# Tuning a minibinder against a DUF1541 domain-containing protein

Target, a DUF1541 domain-containing protein from Micrococcales (possibly just one domain): MGSKVVLSADHMPGMKGAEATVVGAFDTTTYAVDYTPTNGGAPVEDHKWVVQQELVGVGDTPLKKGDRATMSAEHMPGMKGAEATVVEVTAQPVYMVDVDADGMMMKNHKWVVEDEMSPAS

Starting binder, a 90-residue helical miniprotein: SGAEELEELMRRILRELREGESVREVWEGLSPEERAKIRRLAEEAKDDDVGDEHFEYFMYVMKNVSPEERRRYFELFRRLIRELKRLLAQ

Co-folded model of the target and the binder:
Amino acid sequence: MGSKVVLSADHMPGMKGAEATVVGAFDTTTYAVDYTPTNGGAPVEDHKWVVQQELVGVGDTPLKKGDRATMSAEHMPGMKGAEATVVEVTAQPVYMVDVDADGMMMKNHKWVVEDEMSPAS
Amino acid sequence: SGAEELEELMRRILRELREGESVREVWEGLSPEERAKIRRLAEEAKDDDVGDEHFEYFMYVMKNVSPEERRRYFELFRRLIRELKRLLAQ
């Protein structure tokens, strides 16, 4: 918590190689998903990461690749209420990070996972 | 298709603002379908500035321009969200 890290994730431009600060963490089941935004945006493929708690009506039962669920996630406009198709499932900790993406600070980014971070030096 | 995806529409709007159009002029030039998409985007903003989800969206929309150009377009994006929320709140 509060740790400085360097990201290897590339969820958005400027993220890979960026310095970030961990501001939250918890254990869950994580998903990479495909979905079509509800707002007229282009279909999104392989969005990383959505967590168990962000899937509507599934409780604590992990989904499998190919399963579909409605999302309550709000990582971007048009995501909430969209139907996600699961393309990857992993039980692992997730982290919320503040990222310095090419000099523009992104706060409270949801989510990165451990293998997407390394200690800052 | 004849209906632009939201990202392409957003890039066009930001380009028009960069070229000197006002937010009102851009809005008035949009079709009803385009207005509906942009209205929805503005209404999802939690205040009259860009929050985390809209920031991430902006970065996605502008992924193919240089970081310097993204910073310039970001100021226009903030103006767009702010002024649209005011227009839509009347």

The binder's fourth and fifth helices meet a methionine-rich target surface around M12, M76, P77 and M104 to M106. Its N-terminal end and third helix reach the target loop from T38 to A42.

Every structure here, like every gain, loss or tie, is a computational estimate rather than a measurement. Each mutant is built from, and compared with, the best binder so far: the working design.

## E to I at position 7, E to S at 44, R to I at 70

Does this mutant bind more or less avidly than the working design?

Prediction: Much less avidly. No reliable complex emerges. The substitutions remove binder E7's hydrogen bond to the target's A42 backbone and binder R70's salt bridge to D102, and shorten a side chain resting on target P77. Any of these could matter.

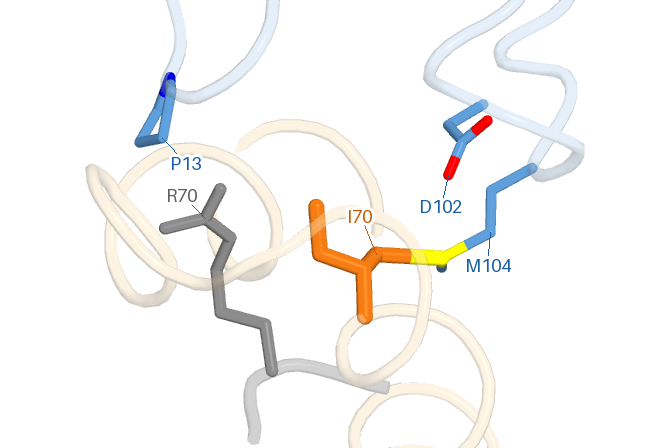
R to I at position 70 near target P13, D102 and M104, with the old side chain gray, the new one orange and target residues blue. The close-ups each come from a single predicted structure, whose polar contacts are dashed; the text counts only contacts that most of the models share.

## L to Q at position 6, R to E at 40, E to L at 44

Do these substitutions make a better binder?

Prediction: No, a far worse one. Its placement becomes uncertain. Originally, binder L6 and R40 hold the target's T38 to G40 stretch through packing and hydrogen bonds, while E44 touches P77. Their individual effects cannot be separated here.

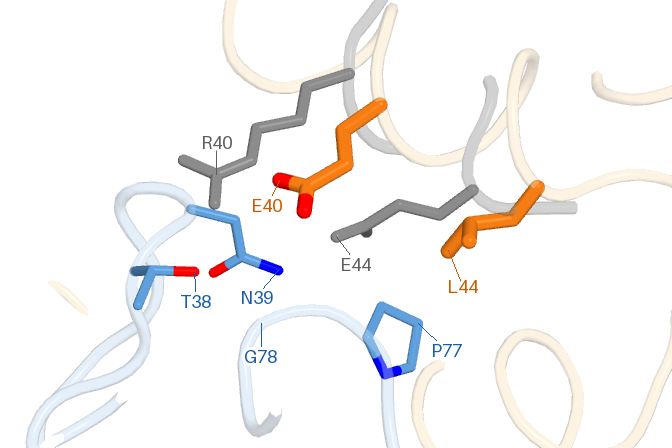
R to E at position 40 and E to L at 44, overlaid on the earlier pose, near target T38, N39, P77 and G78.

## E to D at position 7

How does this substitution rate for binding?

Prediction: Harmful, most likely. The model no longer settles on a pose. Aspartate keeps the charge but is one carbon shorter, suggesting that binder E7 needs its reach to lie against target G41 and bond to the A42 backbone.

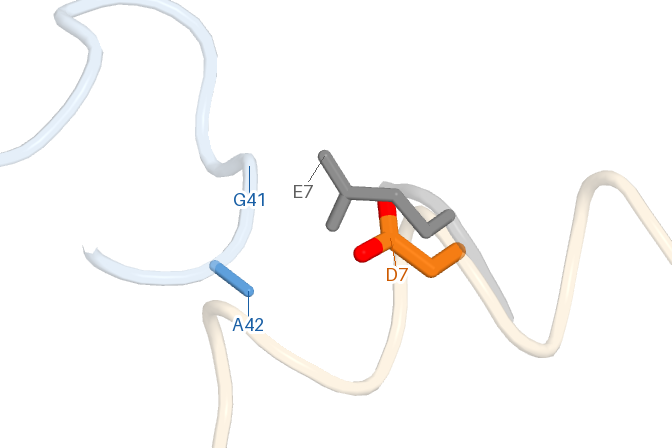
E to D at position 7 beside target G41 and A42.

## R to Q at position 40, E to Q at 53, F to Y at 58

Is this mutant's grip tighter or looser?

Prediction: Far looser. Neutralizing binder E53, which lies against target M76 and P77, ought to ease repulsion from target E74. But R40, bonded to target T38, also changes, as does F58, which grazes M104. With no dependable pose, the cause stays open.

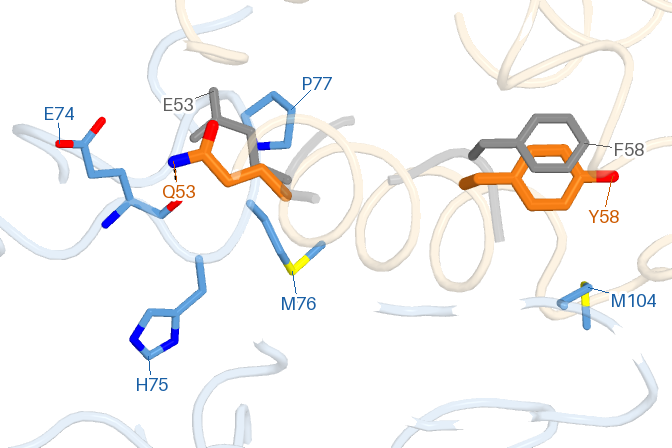
E to Q at position 53 and F to Y at 58 near target E74 to P77 and M104.

## E to R at position 56, V to Y at 65, E to P at 75

Does this trio improve the binder?

Prediction: Yes, it does. Binder E56 touches target M76 and M106 and hydrogen-bonds to H109. Arginine packs against all three and bonds to the backbones of K48 and K110, plausibly because its long side chain can donate to carbonyl oxygens.

Elsewhere, binder E44 gains a bond to the target's G78 backbone, while D52 loses one to N108. Y65 and P75 make no lasting target contact but may still contribute. All three substitutions join the working design.

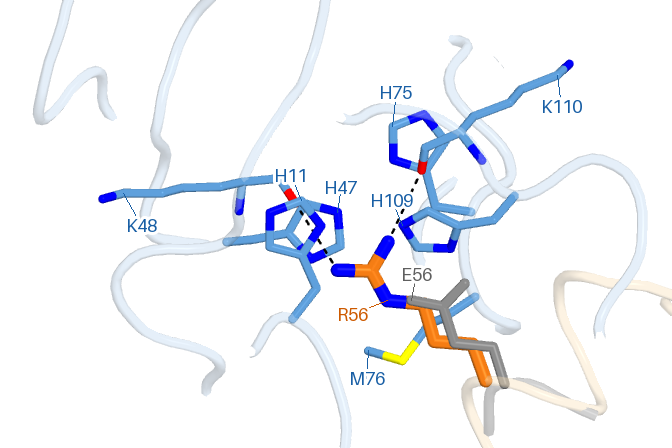
E to R at position 56 among target residues including K48, M76, H109 and K110.

## E to W at position 44

What is the verdict on tryptophan here?

Prediction: Very harmful, most likely. It packs against target M76 and P77 but gives up the G78 backbone bond. Binder R40 also loses contacts with target T38, and binder K46 its salt bridge to E74. The bulky ring seems to unsettle its polar surroundings.

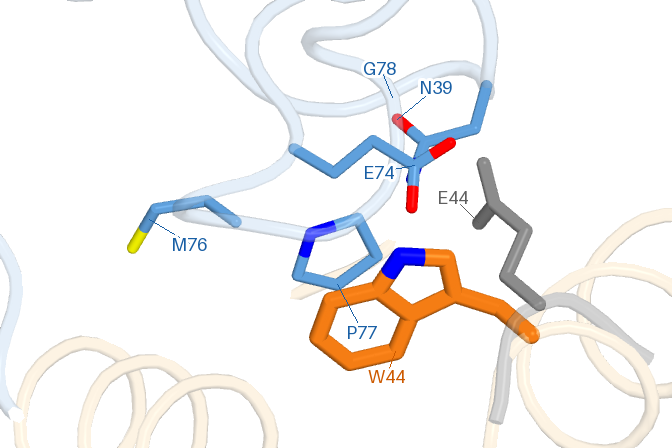
E to W at position 44 near target N39, E74, M76, P77 and G78.

## E to R at position 7, V to T at 50, E to Q at 53

Does avidity rise or fall?

Prediction: It falls sharply. No trustworthy pose remains. Binder V50 has no regular target contact, and E53 lies along target H75 to P77. Reversing the charge at position 7 is a reasonable suspect, since arginine cannot accept hydrogen bonds as glutamate does.

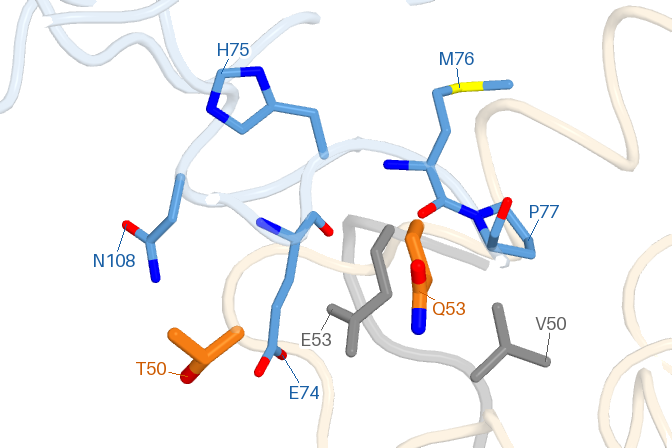
E to Q at position 53 and V to T at 50 near target E74 to P77 and N108.

## R to S at position 40, E to Y at 53, H to L at 54

Is this a better binder?

Prediction: No, a much worse one. The docking is unresolved. Serine lacks binder R40's reach toward target T38, while the other substitutions reshape two contacts with target P77. Extra hydrophobic surface does not rescue this combination.

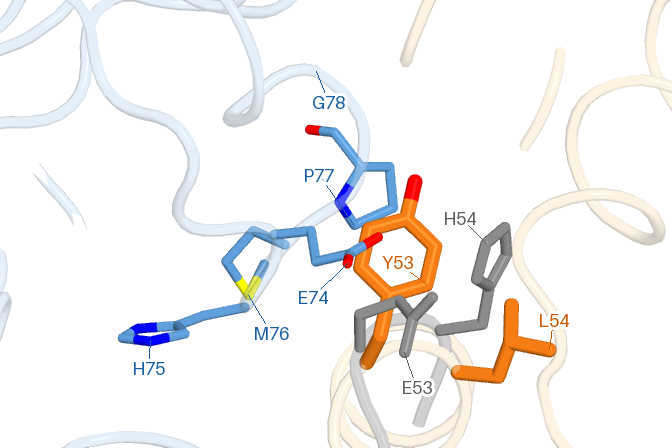
E to Y at position 53 and H to L at 54 near target E74 to G78.

## R to E at position 40, E to D at 53, R to M at 56

How should we rate this set?

Prediction: Neutral, most likely. Binder E40 keeps target N39 but loses T38, and D53 touches only M76. Binder M56 gives up arginine's backbone bonds and packs against target H11, M12, M76 and H109.

New packing may offset the lost bonds, so neither arginine looks indispensable. The working design stays unchanged.

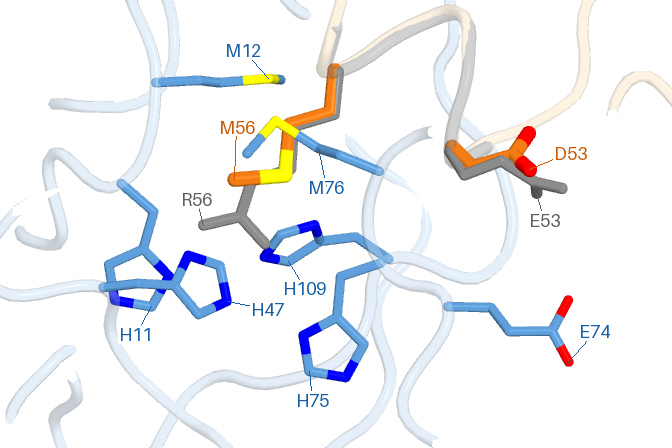
R to M at position 56 and E to D at 53 near target residues including H11, M12, M76 and H109.

## M to V at position 10

Does this mutant bind less or more avidly?

Prediction: More avidly. Neither side chain makes sustained contact with the target, and binder R71 even loses its packing against D102, so the contacts do not explain the gain. V10, in the first helix, is carried forward.

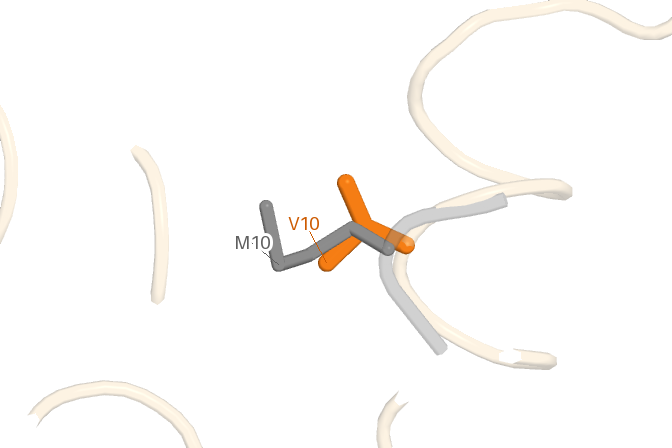
M to V at position 10, with no target residue close enough to draw.

## E to M at position 7, E to W at 44, P to N at 67

Do these changes help the binder?

Prediction: No, they hurt it badly. The pose becomes unreliable. Binder W44 already fares poorly alone, methionine is a poor substitute for E7's bond to target A42, and asparagine replaces a proline resting on target D102.

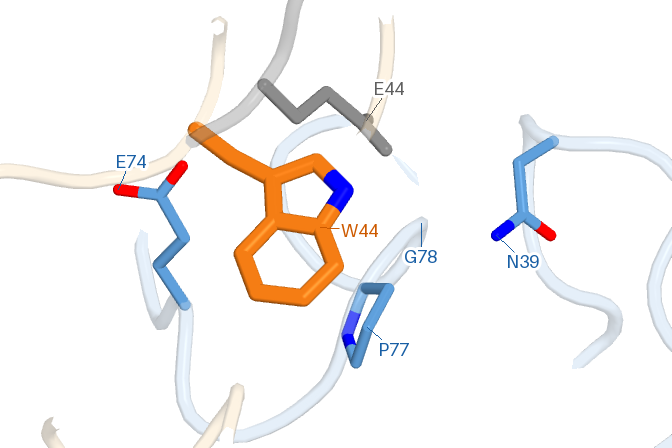
E to W at position 44 near target N39, E74, P77 and G78.

## E to V at position 7

How does valine rate here?

Prediction: Strongly harmful, most likely. No convincing complex forms in the model. Short, branched and nonpolar, valine has no side-chain group to bond with the target's A42 backbone, which probably explains the loss.

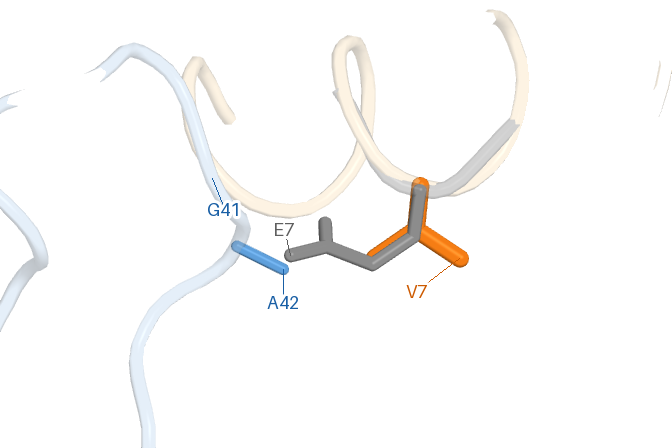
E to V at position 7, overlaid on the earlier pose, beside target G41 and A42.

## H to F at position 54, Y to I at 57, F to I at 74

Is binding stronger or weaker?

Prediction: Much weaker. The binder cannot be placed with confidence. Its H54 and Y57 normally cover target P77, and its F74 meets M104. Flat rings suit proline and methionine, so losing two of them to isoleucine may be costly, though no substitution is tested alone.

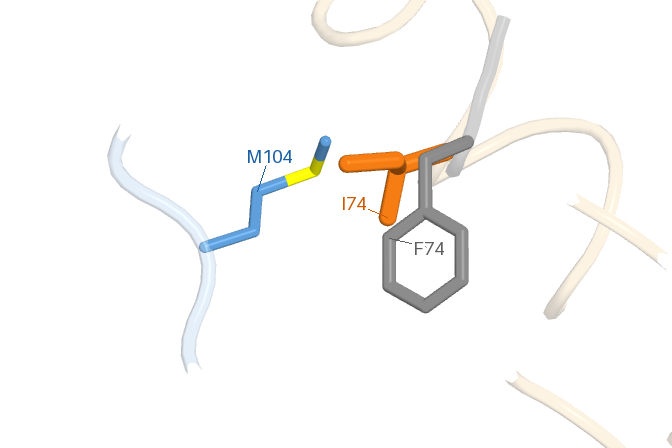
F to I at position 74, overlaid on the earlier pose, beside target M104.

## E to T at position 5, D to P at 52, F to R at 55

Does this combination make the binder better?

Prediction: Yes, it does. Binder R55 preserves phenylalanine's packing against target M104 and M106 and adds a hydrogen bond to the M105 backbone. Arginine's greasy stem and polar tip seem well suited to this strand.

Binder T5 still touches target A42, while P52 drops aspartate's bond to N108 and only brushes M106 and K107. Nearby, binder F58 now packs against target M104, and R56 trades M106 for M12. The three share the credit and enter the working design.

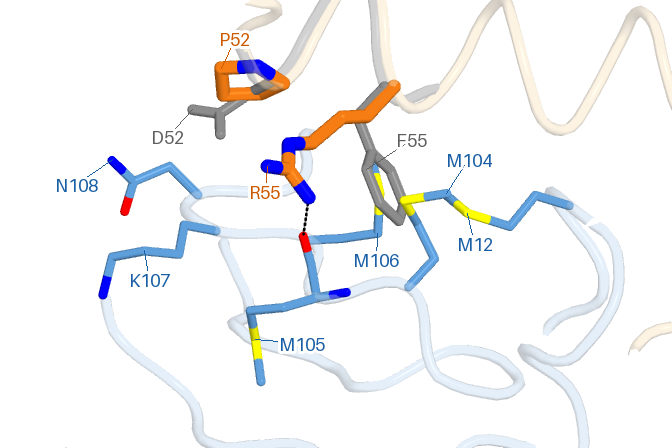
F to R at position 55 and D to P at 52 near target M12 and M104 to N108.

## E to T at position 7

What is the verdict on threonine?

Prediction: Very harmful, most likely. Binder T7 loses hold of target G41 and A42, and R55 slips off M104; a new bond from binder E44 to target N39 does not compensate. Polarity without glutamate's length and charge appears insufficient.

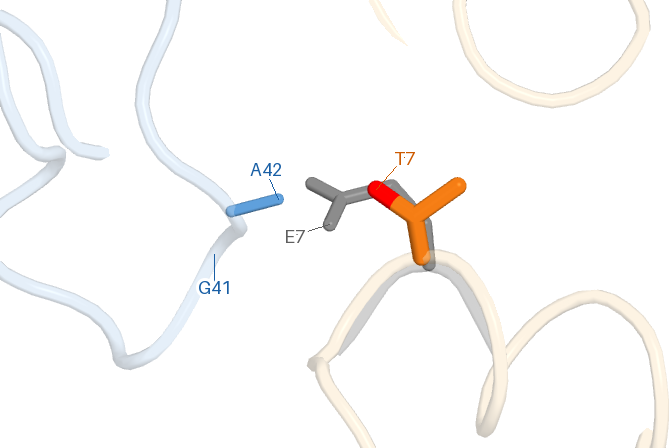
E to T at position 7 beside target G41 and A42.

## E to D at position 44, H to N at 54, F to M at 58

Does this mutant hold on more or less avidly?

Prediction: Far less avidly. Its pose is uncertain. Aspartate may fall short of the target's G78 backbone, while asparagine and methionine remove binder rings that contact target P77 and M104. Any or all could be responsible.

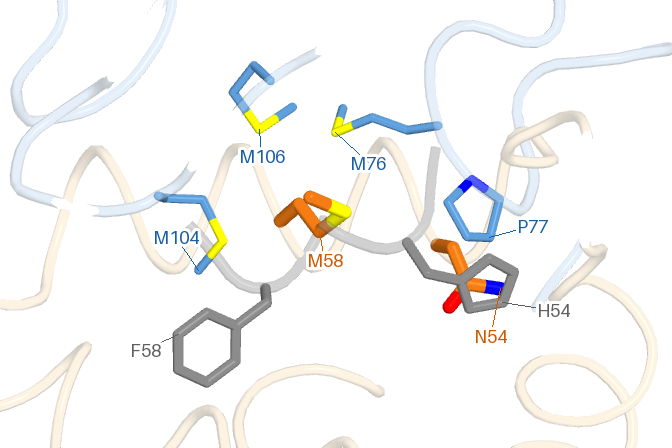
F to M at position 58 and H to N at 54, overlaid on the earlier pose, near target M76, P77, M104 and M106.

## The resulting design

The best design overall carries T5, V10, P52, R55, R56, Y65 and P75. It is predicted to bind far better than the starting binder, with a confidently modelled interface.

Final sequence: SGAETLEELVRRILRELREGESVREVWEGLSPEERAKIRRLAEEAKDDDVGPEHRRYFMYVMKNYSPEERRRYFPLFRRLIRELKRLLAQ

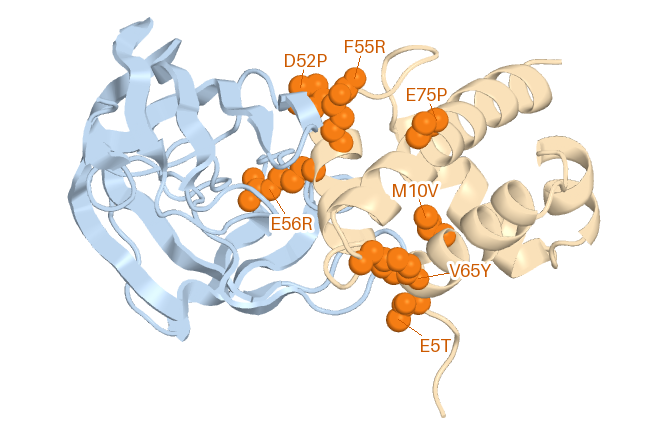
The final complex, with the target pale blue, the binder pale orange and side chains that differ from the start as orange spheres.

## What this target wants

The predictions most clearly favor glutamate at binder position 7, reaching the target's A42 backbone. Aspartate, valine and threonine each do worse alone. They also favor keeping E44 beside target P77 and G78, where tryptophan is costly.

At binder positions 55 and 56, the favored designs use long side chains that pack against target methionines and, as arginines, bond to its backbone. Methionine at 56 is tolerated in one combination.

Binder H54 and Y57 cover target P77, F58 and F74 meet M104, M59 lies against M12 and P13, and R70 pairs with D102. Keeping these is the cautious choice, although none is tested alone. Valine is favored at position 10, for reasons the contacts leave unexplained.

Above all, the predictions argue against shortening E7 or trading the bonding glutamates at 7 and 44 for hydrophobic side chains.